The target is an alpha/beta fold hydrolase from Enterobacteriaceae, possibly one domain of it.

Target sequence: MNTIYERGASPFIPGFELRDVVLENGIMLRVAIGGSGAPLVMLHGHPQNHVTWRKVAPELAKYYTVILPDLRGYGDSSKPASDETHRPYSKRVMANDIVMLMNALQIQTFSFIGDG

Starting antibody Fv, numbered sequentially along each chain: VH: QVQLQQSGAELARPGASVKLSCKASGYTFTKYNMNWVKQRTGQGLEWIGEININLGLIYYNEKFKGKATLTADKSSSTAYMQLSSLTSEDSAVYFCTRVNVDSSYGPARFDYWGQGTLVTVSA VL: QAVVTQESALTTSPGETVTLTCRSSTGAITESDFANWVQEKPDHLFTGLIGGTSNRLPGVPARFSGSLIGDKAALTITGAQTEDEAIYFCALKYNNVWVFGGGTKLTVL

In silico complex, binder last:
């Protein structure tokens, strides 16, 4: 069971609202969501958070439903402890978070843009 | 066949509320946004707001904030609009209309319209 | 708040080419304003014609075309027919909100 908490309007990105999405793996992701159109996920880089997109997201929201998560360990998302293997922060684990997020939002197909 | 079937005419007193419905069929309800439009005789069309059925994102025309409330029921494929604190200015025909935002078929566009619901507010 | 302005009425004849226009109070209309054209026929029969400036919706006759002309969005009917007599609305998208024009009553004599 996925749980989604509405957190009100984004204070940084006009026209966006904030949600906290508890994934099936127990990770909670903070997400800013806004706009209308086909789903577009925008992934920030290290050491940023979703607010890095604040200058471009409102323009893209004219064309897309824009979804801006804080990745695990960043911003207002869950920050699980790392270990010597660094597996809790591997690219595969973090990519699985995004798949679970999109499932929780009931979005089967989407585009994405990564910072990198 | 895509169809948007709206609820029947409403007669209400000033100060009351009404809740209009728009039942969608012939497509995946959660895949498209639903919009509401007001038409008064001689005043053209006024866009009221849009609800993203899947995500629950809602945008309102500033004029209708506090007047209109948009909701949807995914299990019955029905969108709703509640109009509160009714006045004679709210007497109009109200339409639901689907906005197609699928990038495979081009930019956002109003593609299907309901038949309209007449709301009459009288003292 | 932005205002979208259209001609109030136009008259044409069968076979003629007629162009309806749509103007924004905020400046020149561009592709990013998502200009839409919608036809209303008697008894509130609404049909979407054009979205995204020039993209004809499925089933819309080819005589309907959309474009940008100068600062305006335009709906051109090439070879107007008597059944094209209707009210035509344009709508522009400003961020996440839509604004309709006042509508153009097209008479085909």
């Amino acid at each position: 069971m996925n749980t989604i908490y509405e957190r009100g309007a984004s204070p940084f990105i006009p026209g966006f609202e904030l949600r906290d999405v508890v994934l099936e793996n127990g990770i909670m992701l903070r997400v800013a969501i806004g706009g209308s159109g086909a789903p577009l996920v925008m992934l920030h880089g290290h050491p940023q958070n979703h607010v890095t997109w604040r200058k471009v997201a409102p323009e893209l929201a004219k064309y897309y439903t824009v979804i801006l998560p804080d990745l695990r360990g960043y911003g207002d998302s869950s920050k699980p402890a790392s270990d010597e293997t660094h597996r809790p922060y591997s690219k595969r684990v973090m990519a699985n978070d995004i798949v679970m997020l999109m499932n929780a939002l009931q979005i089967q197909t989407f585009s994405f843009i990564g910072d990198g | 066949q895509v169809q948007l079937q709206q609820s029947g005419a409403e007669l209400a007193r000033p100060g009351a509320s009404v809740k209009l419905s728009c039942k969608a069929s012939g497509y995946t309800f959660t895949k498209y946004n639903m919009n509401w439009v007001k038409q008064r005789t001689g005043q053209g069309l006024e866009w009221i707001g849009e609800i993203n059925i899947n995500l629950g994102l809602i945008y309102y025309n500033e004029k209708f904030k506090g007047k209109a409330t948009l909701t949807a029921d995914k299990s019955s494929s029905t969108a709703y609009m509640q109009l509160s604190s009714l006045t004679s200015e709210d007497s109009a025909v109200y339409f639901c209309t689907r906005v197609n935002v699928d990038s495979s078929y081009g930019p956002a566009r109003f593609d299907y319209w309901g038949q309209g619901t007449l709301v009459t507010v009288s003292a | 708040q932005a205002v979208v302005t259209q001609e109030s009425a136009l008259t044409t004849s069968p076979g003629e080419t007629v162009t309806l226009t749509c103007r924004s109070s905020t400046g020149a209309i561009t592709e990013s304003d998502f200009a839409n054209w919608v036809q209303e026929k008697p008894d509130h029969l609404f049909t979407g014609l054009i979205g995204g400036t020039s993209n004809r919706l499925p089933g819309v006759p080819a005589r309907f075309s959309g474009s940008l002309i100068g600062d305006k969005a335009a709906l051109t009917i090439t070879g107007a027919q008597t059944e094209d007599e209707a009210i035509y609305f344009c709508a522009l998208k400003y961020n996440n909100v839509w604004v309709f024009g006042g509508g153009t009553k097209l008479t085909v004599l």

Every structure and binding effect described here is calculated, not measured.

## Trial 1: VH 52 and VL 95

VH N52L + VL N95S is predicted to be advantageous. In CDR-H2, Asn52 only grazes target Thr65, whereas leucine rests against target Ser36, and VH Glu50 gains a hydrogen bond to that serine. VL 95, in CDR-L3, stays at the edge of target Lys62. Better seating on the Ser36 loop may outweigh the lost bonds from VH Asn54 and Tyr59 to the backbone of target Leu105 and Gly15, respectively. Both substitutions are kept.

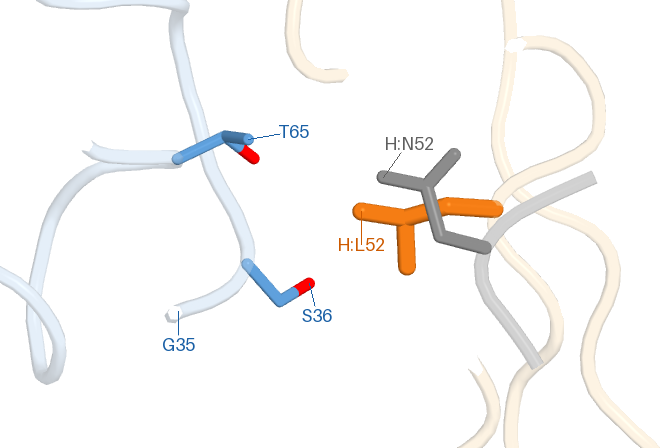
VH N52L beside target Gly35, Ser36 and Thr65, with the old side chain gray, the new one orange and the target blue. In every panel, a dashed line is a polar contact in that particular model; the text goes by what most predictions agree on, which may be fewer bonds.

## Trial 2: VH 56 and VL 95

With VH G56S + VL S95D, the design is less likely to bind, by the model. The positions remain marginal to target Arg19 and Lys62, respectively, and the aspartate forms no salt bridge. VL Asn96 loses its hydrogen bond to the target Ser36 backbone, a possible cause.

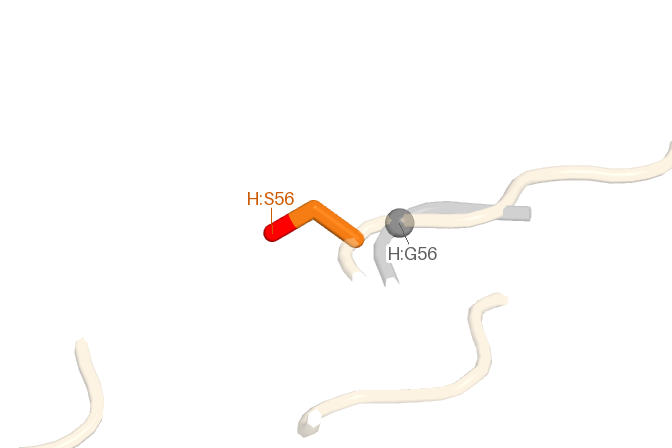
VH G56S, with no target residue near enough to draw.

## Trial 3: VH 59 and VH 103

VH Y59N + S103Q is predicted to be severely damaging. Asparagine preserves the hydrogen bond from CDR-H2 to the target Gly35 backbone but lacks the ring that lies over Gly35 and Ser36. Gln103 in CDR-H3 comes closer to target Ala38, while VL Asn96 loses its Ser36 bond. The missing ring seems the likeliest cost, since glycine leaves backbone exposed for a flat side chain to cover.

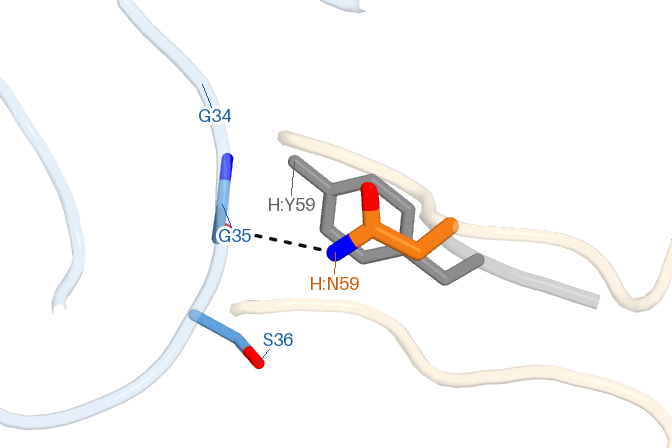
VH Y59N with target Gly34, Gly35 and Ser36.

## Trial 4: VL 32 and VL 96

The model finds VL S32T + N96T more likely to bind. Thr32 in CDR-L1 meets target Tyr63, as serine did. Thr96 stays against target Gly35 but gives up the Ser36 backbone bond, so that bond is evidently dispensable. VL Lys93 gains a bond to the target Lys62 backbone and VL Ser95 settles against Lys62, although VH Leu52 eases away from Ser36. A closer fit to this helix may explain the gain. The pair joins the best design so far.

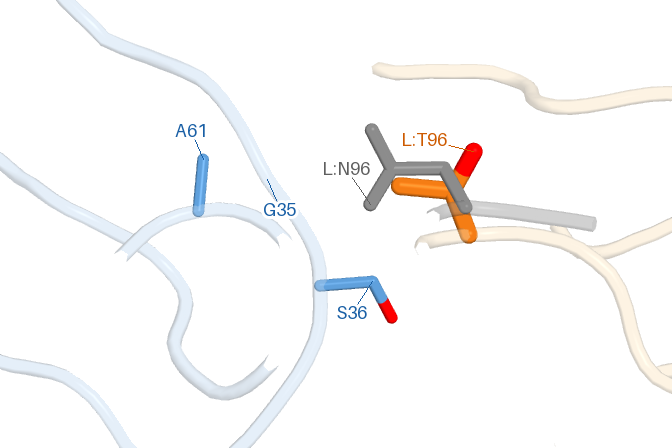
VL N96T with target Gly35, Ser36 and Ala61.

## Trial 5: VH 59 and VL 95

VH Y59F + VL S95F is predicted to be highly damaging. The model cannot place this variant reliably, so its contacts are unknown. Phenylalanine lacks the hydroxyl that Tyr59 can offer the target Gly35 backbone, and at VL 95 it may crowd target Lys62. Either could be responsible.

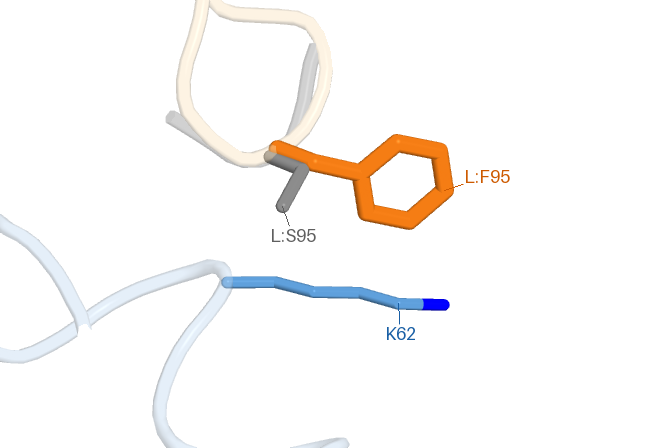
VL S95F near target Lys62, with the variant laid onto the earlier design's pose.

## Trial 6: VH 57 and VL 95

VH L57M + VL S95R makes binding less likely, by the model. Methionine in CDR-H2 keeps leucine's contact with target Glu17 and also reaches Ile33. Arginine, however, brings a positive charge close to target Lys62, and repulsion plausibly outweighs the extra contact.

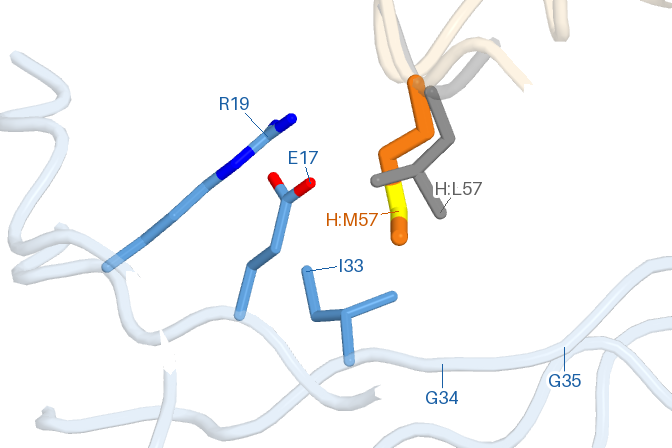
VH L57M with target Glu17, Arg19, Ile33, Gly34 and Gly35.

## Trial 7: VH 54 and VL 95

The prediction for VH N54V + VL S95N is strongly damaging. Valine touches target Gln106 and Ile107 but cannot replace the bond from Asn54 in CDR-H2 to the Gln106 backbone. VH Thr30 loses its packing against Gln106, and VH framework Lys74 its bond to it. Meanwhile, Asn95 draws back from target Lys62 and the VL Lys93 bond there disappears, so both ends of the site appear to loosen.

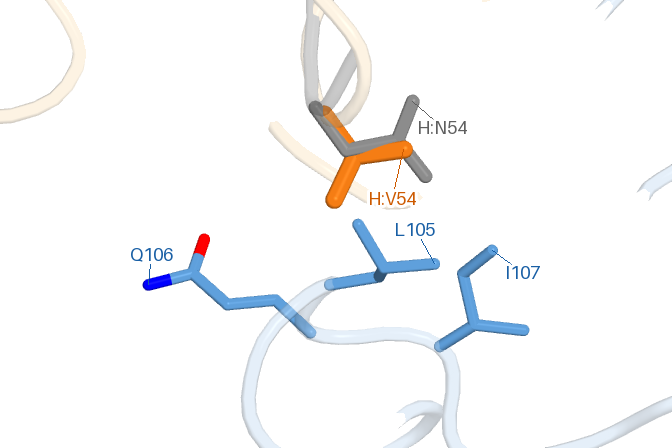
VH N54V with target Leu105, Gln106 and Ile107.

## Trial 8: VH 54 and VL 32

VH N54V + VL T32G is much less likely to bind, by the model. Valine again sits against target Gln106 without a hydrogen bond, and the VH Lys74 bond again goes. Glycine gives up most of the contact with target Tyr63. The recurring loss points to Asn54 as an anchor, though valine is never tested alone.

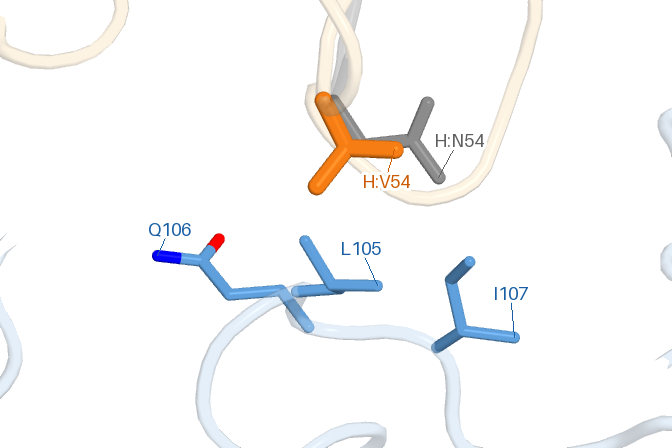
VH N54V near target Leu105, Gln106 and Ile107.

## Trial 9: VH 31 and VH 107

VH K31W + P107G is predicted to be advantageous. Tryptophan in CDR-H1 takes over lysine's contact with target Gln108, offering the amide a broad, flat surface. Position 107 in CDR-H3 has no lasting target contact either way, but glycine may relax the loop: VH Val101 now reaches target Ala38. VH Leu57 also regains target Gly34. Credit cannot be divided, and both substitutions carry forward.

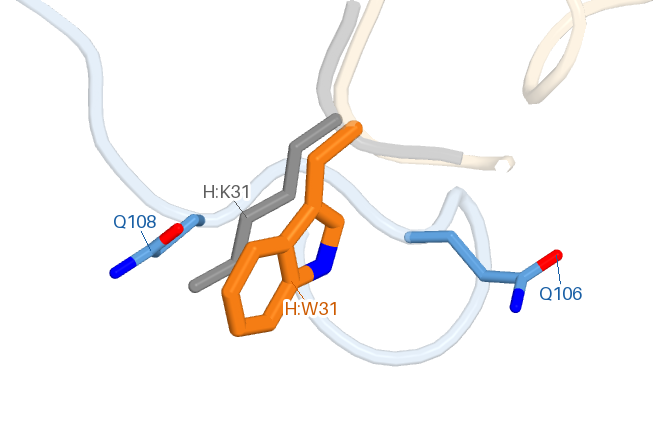
VH K31W with target Gln106 and Gln108.

## Trial 10: VH 30 and VH 57

By the model, VH T30N + L57Y is far less likely to bind. Asn30 in CDR-H1 retains threonine's bond and packing with target Gln106. Tyr57 keeps target Glu17 and Ile33 but trades Gly34 for Arg19. The bonds from VH Lys74 to Gln106 and VL Lys93 to the target Lys62 backbone vanish, suggesting that the larger ring shifts the fit.

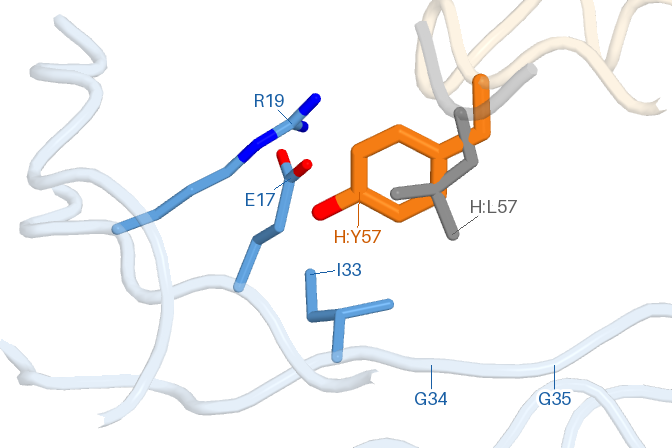
VH L57Y with target Glu17, Arg19, Ile33, Gly34 and Gly35.

## Trial 11: VH 102 and VH 105

VH D102Q + Y105D is predicted to be tolerated, with no real change. Neither original CDR-H3 residue engages the target consistently, nor does Asp105. Gln102 adds a hydrogen bond to target Thr109 while VH Val101 loses target Ala38, perhaps an even trade. The pair is not retained.

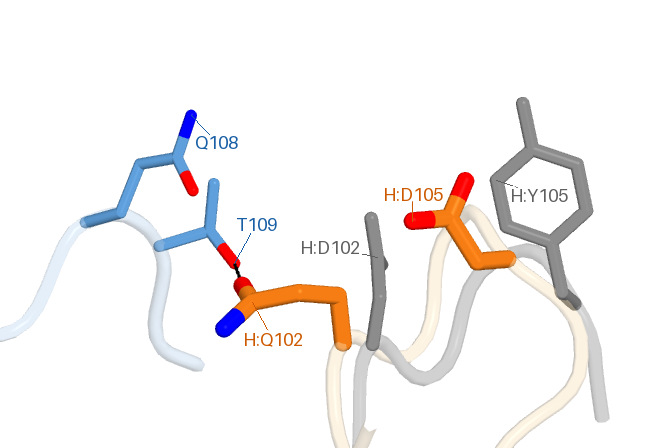
VH D102Q + Y105D with target Gln108 and Thr109.

## Trial 12: VH 55 and VL 95

VH L55W + VL S95Q is predicted to be very damaging. Leu55 in CDR-H2 nestles against target Ile33 and Leu105, its backbone bonded to Arg19. Tryptophan keeps these and extends to target Val31 and Ile67, while Gln95 still meets target Lys62. But VH Asn54 loses both its bond and its packing with target Gln106, so the bulky ring may lever that anchor away.

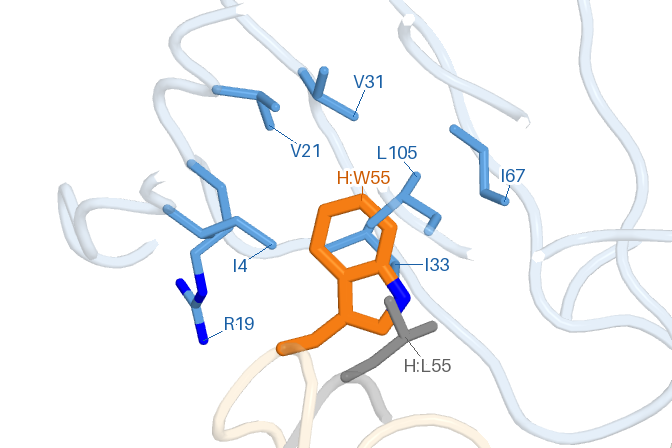
VH L55W among target Ile4, Arg19, Val21, Val31, Ile33, Ile67 and Leu105.

## Trial 13: VH 102 and VL 33

The model treats VH D102Q + VL D33H as tolerated, neither helping nor hurting. Gln102 merely brushes target Gln108 and Thr109 this time, and VL 33 in CDR-L1 makes no persistent contact before or after. Some VH contacts with target Gln106 and Ala38 lapse without apparent cost, so such losses are not always decisive. The best design so far stands.

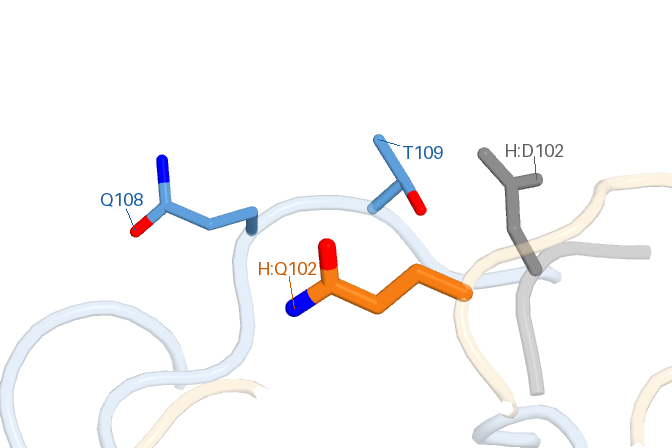
VH D102Q with target Gln108 and Thr109.

## Trial 14: VH 30 and VH 52

VH T30S + L52A leaves the design much less likely to bind, by the model. Serine keeps the bond to target Gln106 but, lacking threonine's methyl, loses the packing. Alanine forfeits leucine's light contact with target Gly35, Ser36 and Thr65, and VH Leu57 slips off target Glu17 and Gly34. Leu52 may therefore help support its neighbors.

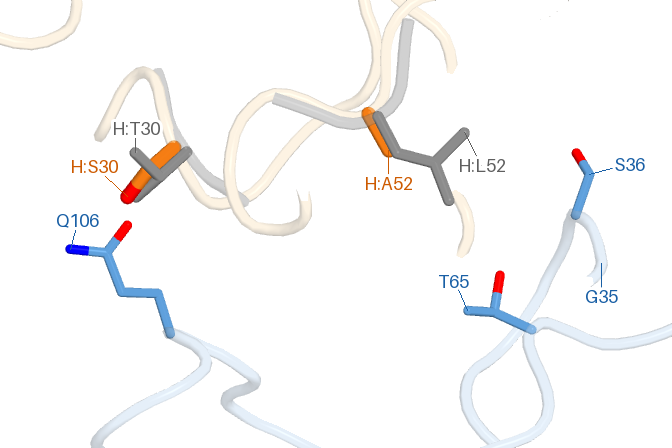
VH T30S + L52A with target Gly35, Ser36, Thr65 and Gln106.

## Trial 15: VH 54 and VH 102

VH N54Y + D102S is predicted to be heavily damaging. Tyrosine leans on target Ile107, abandoning asparagine's bond and packing with Gln106, and VL Lys93 loses its bond to the target Lys62 backbone. Position 102 stays essentially clear of the target. As with valine, losing the Asn54 amide is the probable cause.

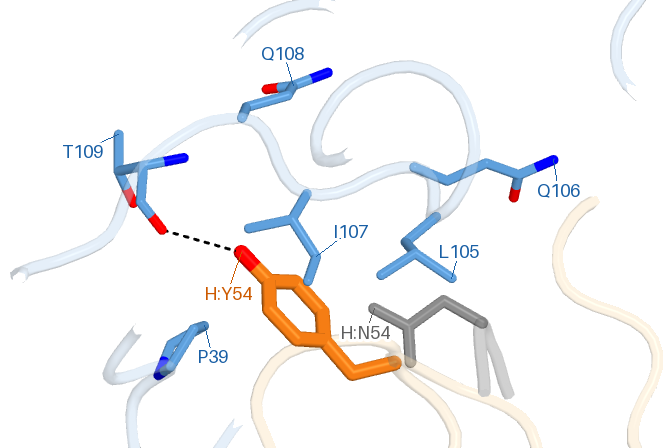
VH N54Y with target Pro39, Leu105, Gln106, Ile107, Gln108 and Thr109.

## What the predictions favor

The best design overall comes from trial 9 and carries VH K31W + N52L + P107G and VL S32T + N95S + N96T. Its interface is confidently modelled, and it is predicted to be far more likely to bind than the start.

Final design: VH: QVQLQQSGAELARPGASVKLSCKASGYTFTWYNMNWVKQRTGQGLEWIGEILINLGLIYYNEKFKGKATLTADKSSSTAYMQLSSLTSEDSAVYFCTRVNVDSSYGGARFDYWGQGTLVTVSA VL: QAVVTQESALTTSPGETVTLTCRSSTGAITETDFANWVQEKPDHLFTGLIGGTSNRLPGVPARFSGSLIGDKAALTITGAQTEDEAIYFCALKYSTVWVFGGGTKLTVL

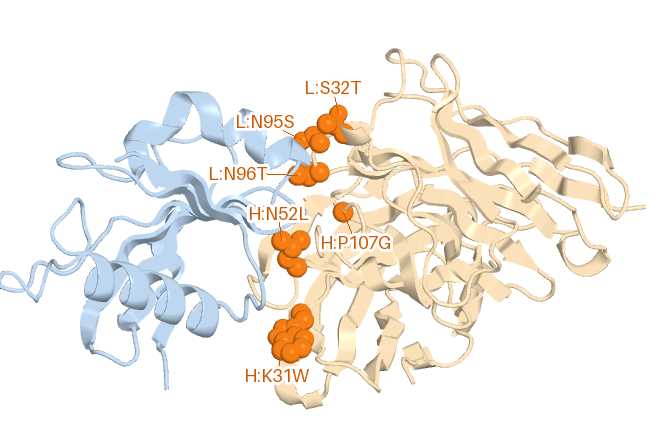
The final complex, with the target pale blue, the binder pale orange and side chains that differ from the start as orange spheres.

Since substitutions come in pairs, individual preferences are inferences. Around target Gln106, the predictions favor compact hydrogen-bonding residues, VH Asn54 and Thr30, with Lys74 alongside and Trp31 against target Gln108. The target's Glu17, Ile33 and Leu105 surface suits medium-sized aliphatic residues, VH Leu55 and Leu57. Its Gly35 to Ala38 loop wants the ring and hydroxyl of VH Tyr59 and bonds from VH Glu50 and VL Lys93, with VH Leu52, VH Val101 and VL Thr96 close by. At target Lys62 and Tyr63, small polar VL Ser95 and Thr32 accompany Phe34.

The predictions argue against replacing VH Asn54 or Tyr59, putting aromatics at VH 55 or 57, trimming VH 30 and 52 together, or placing bulk or charge at VL 95.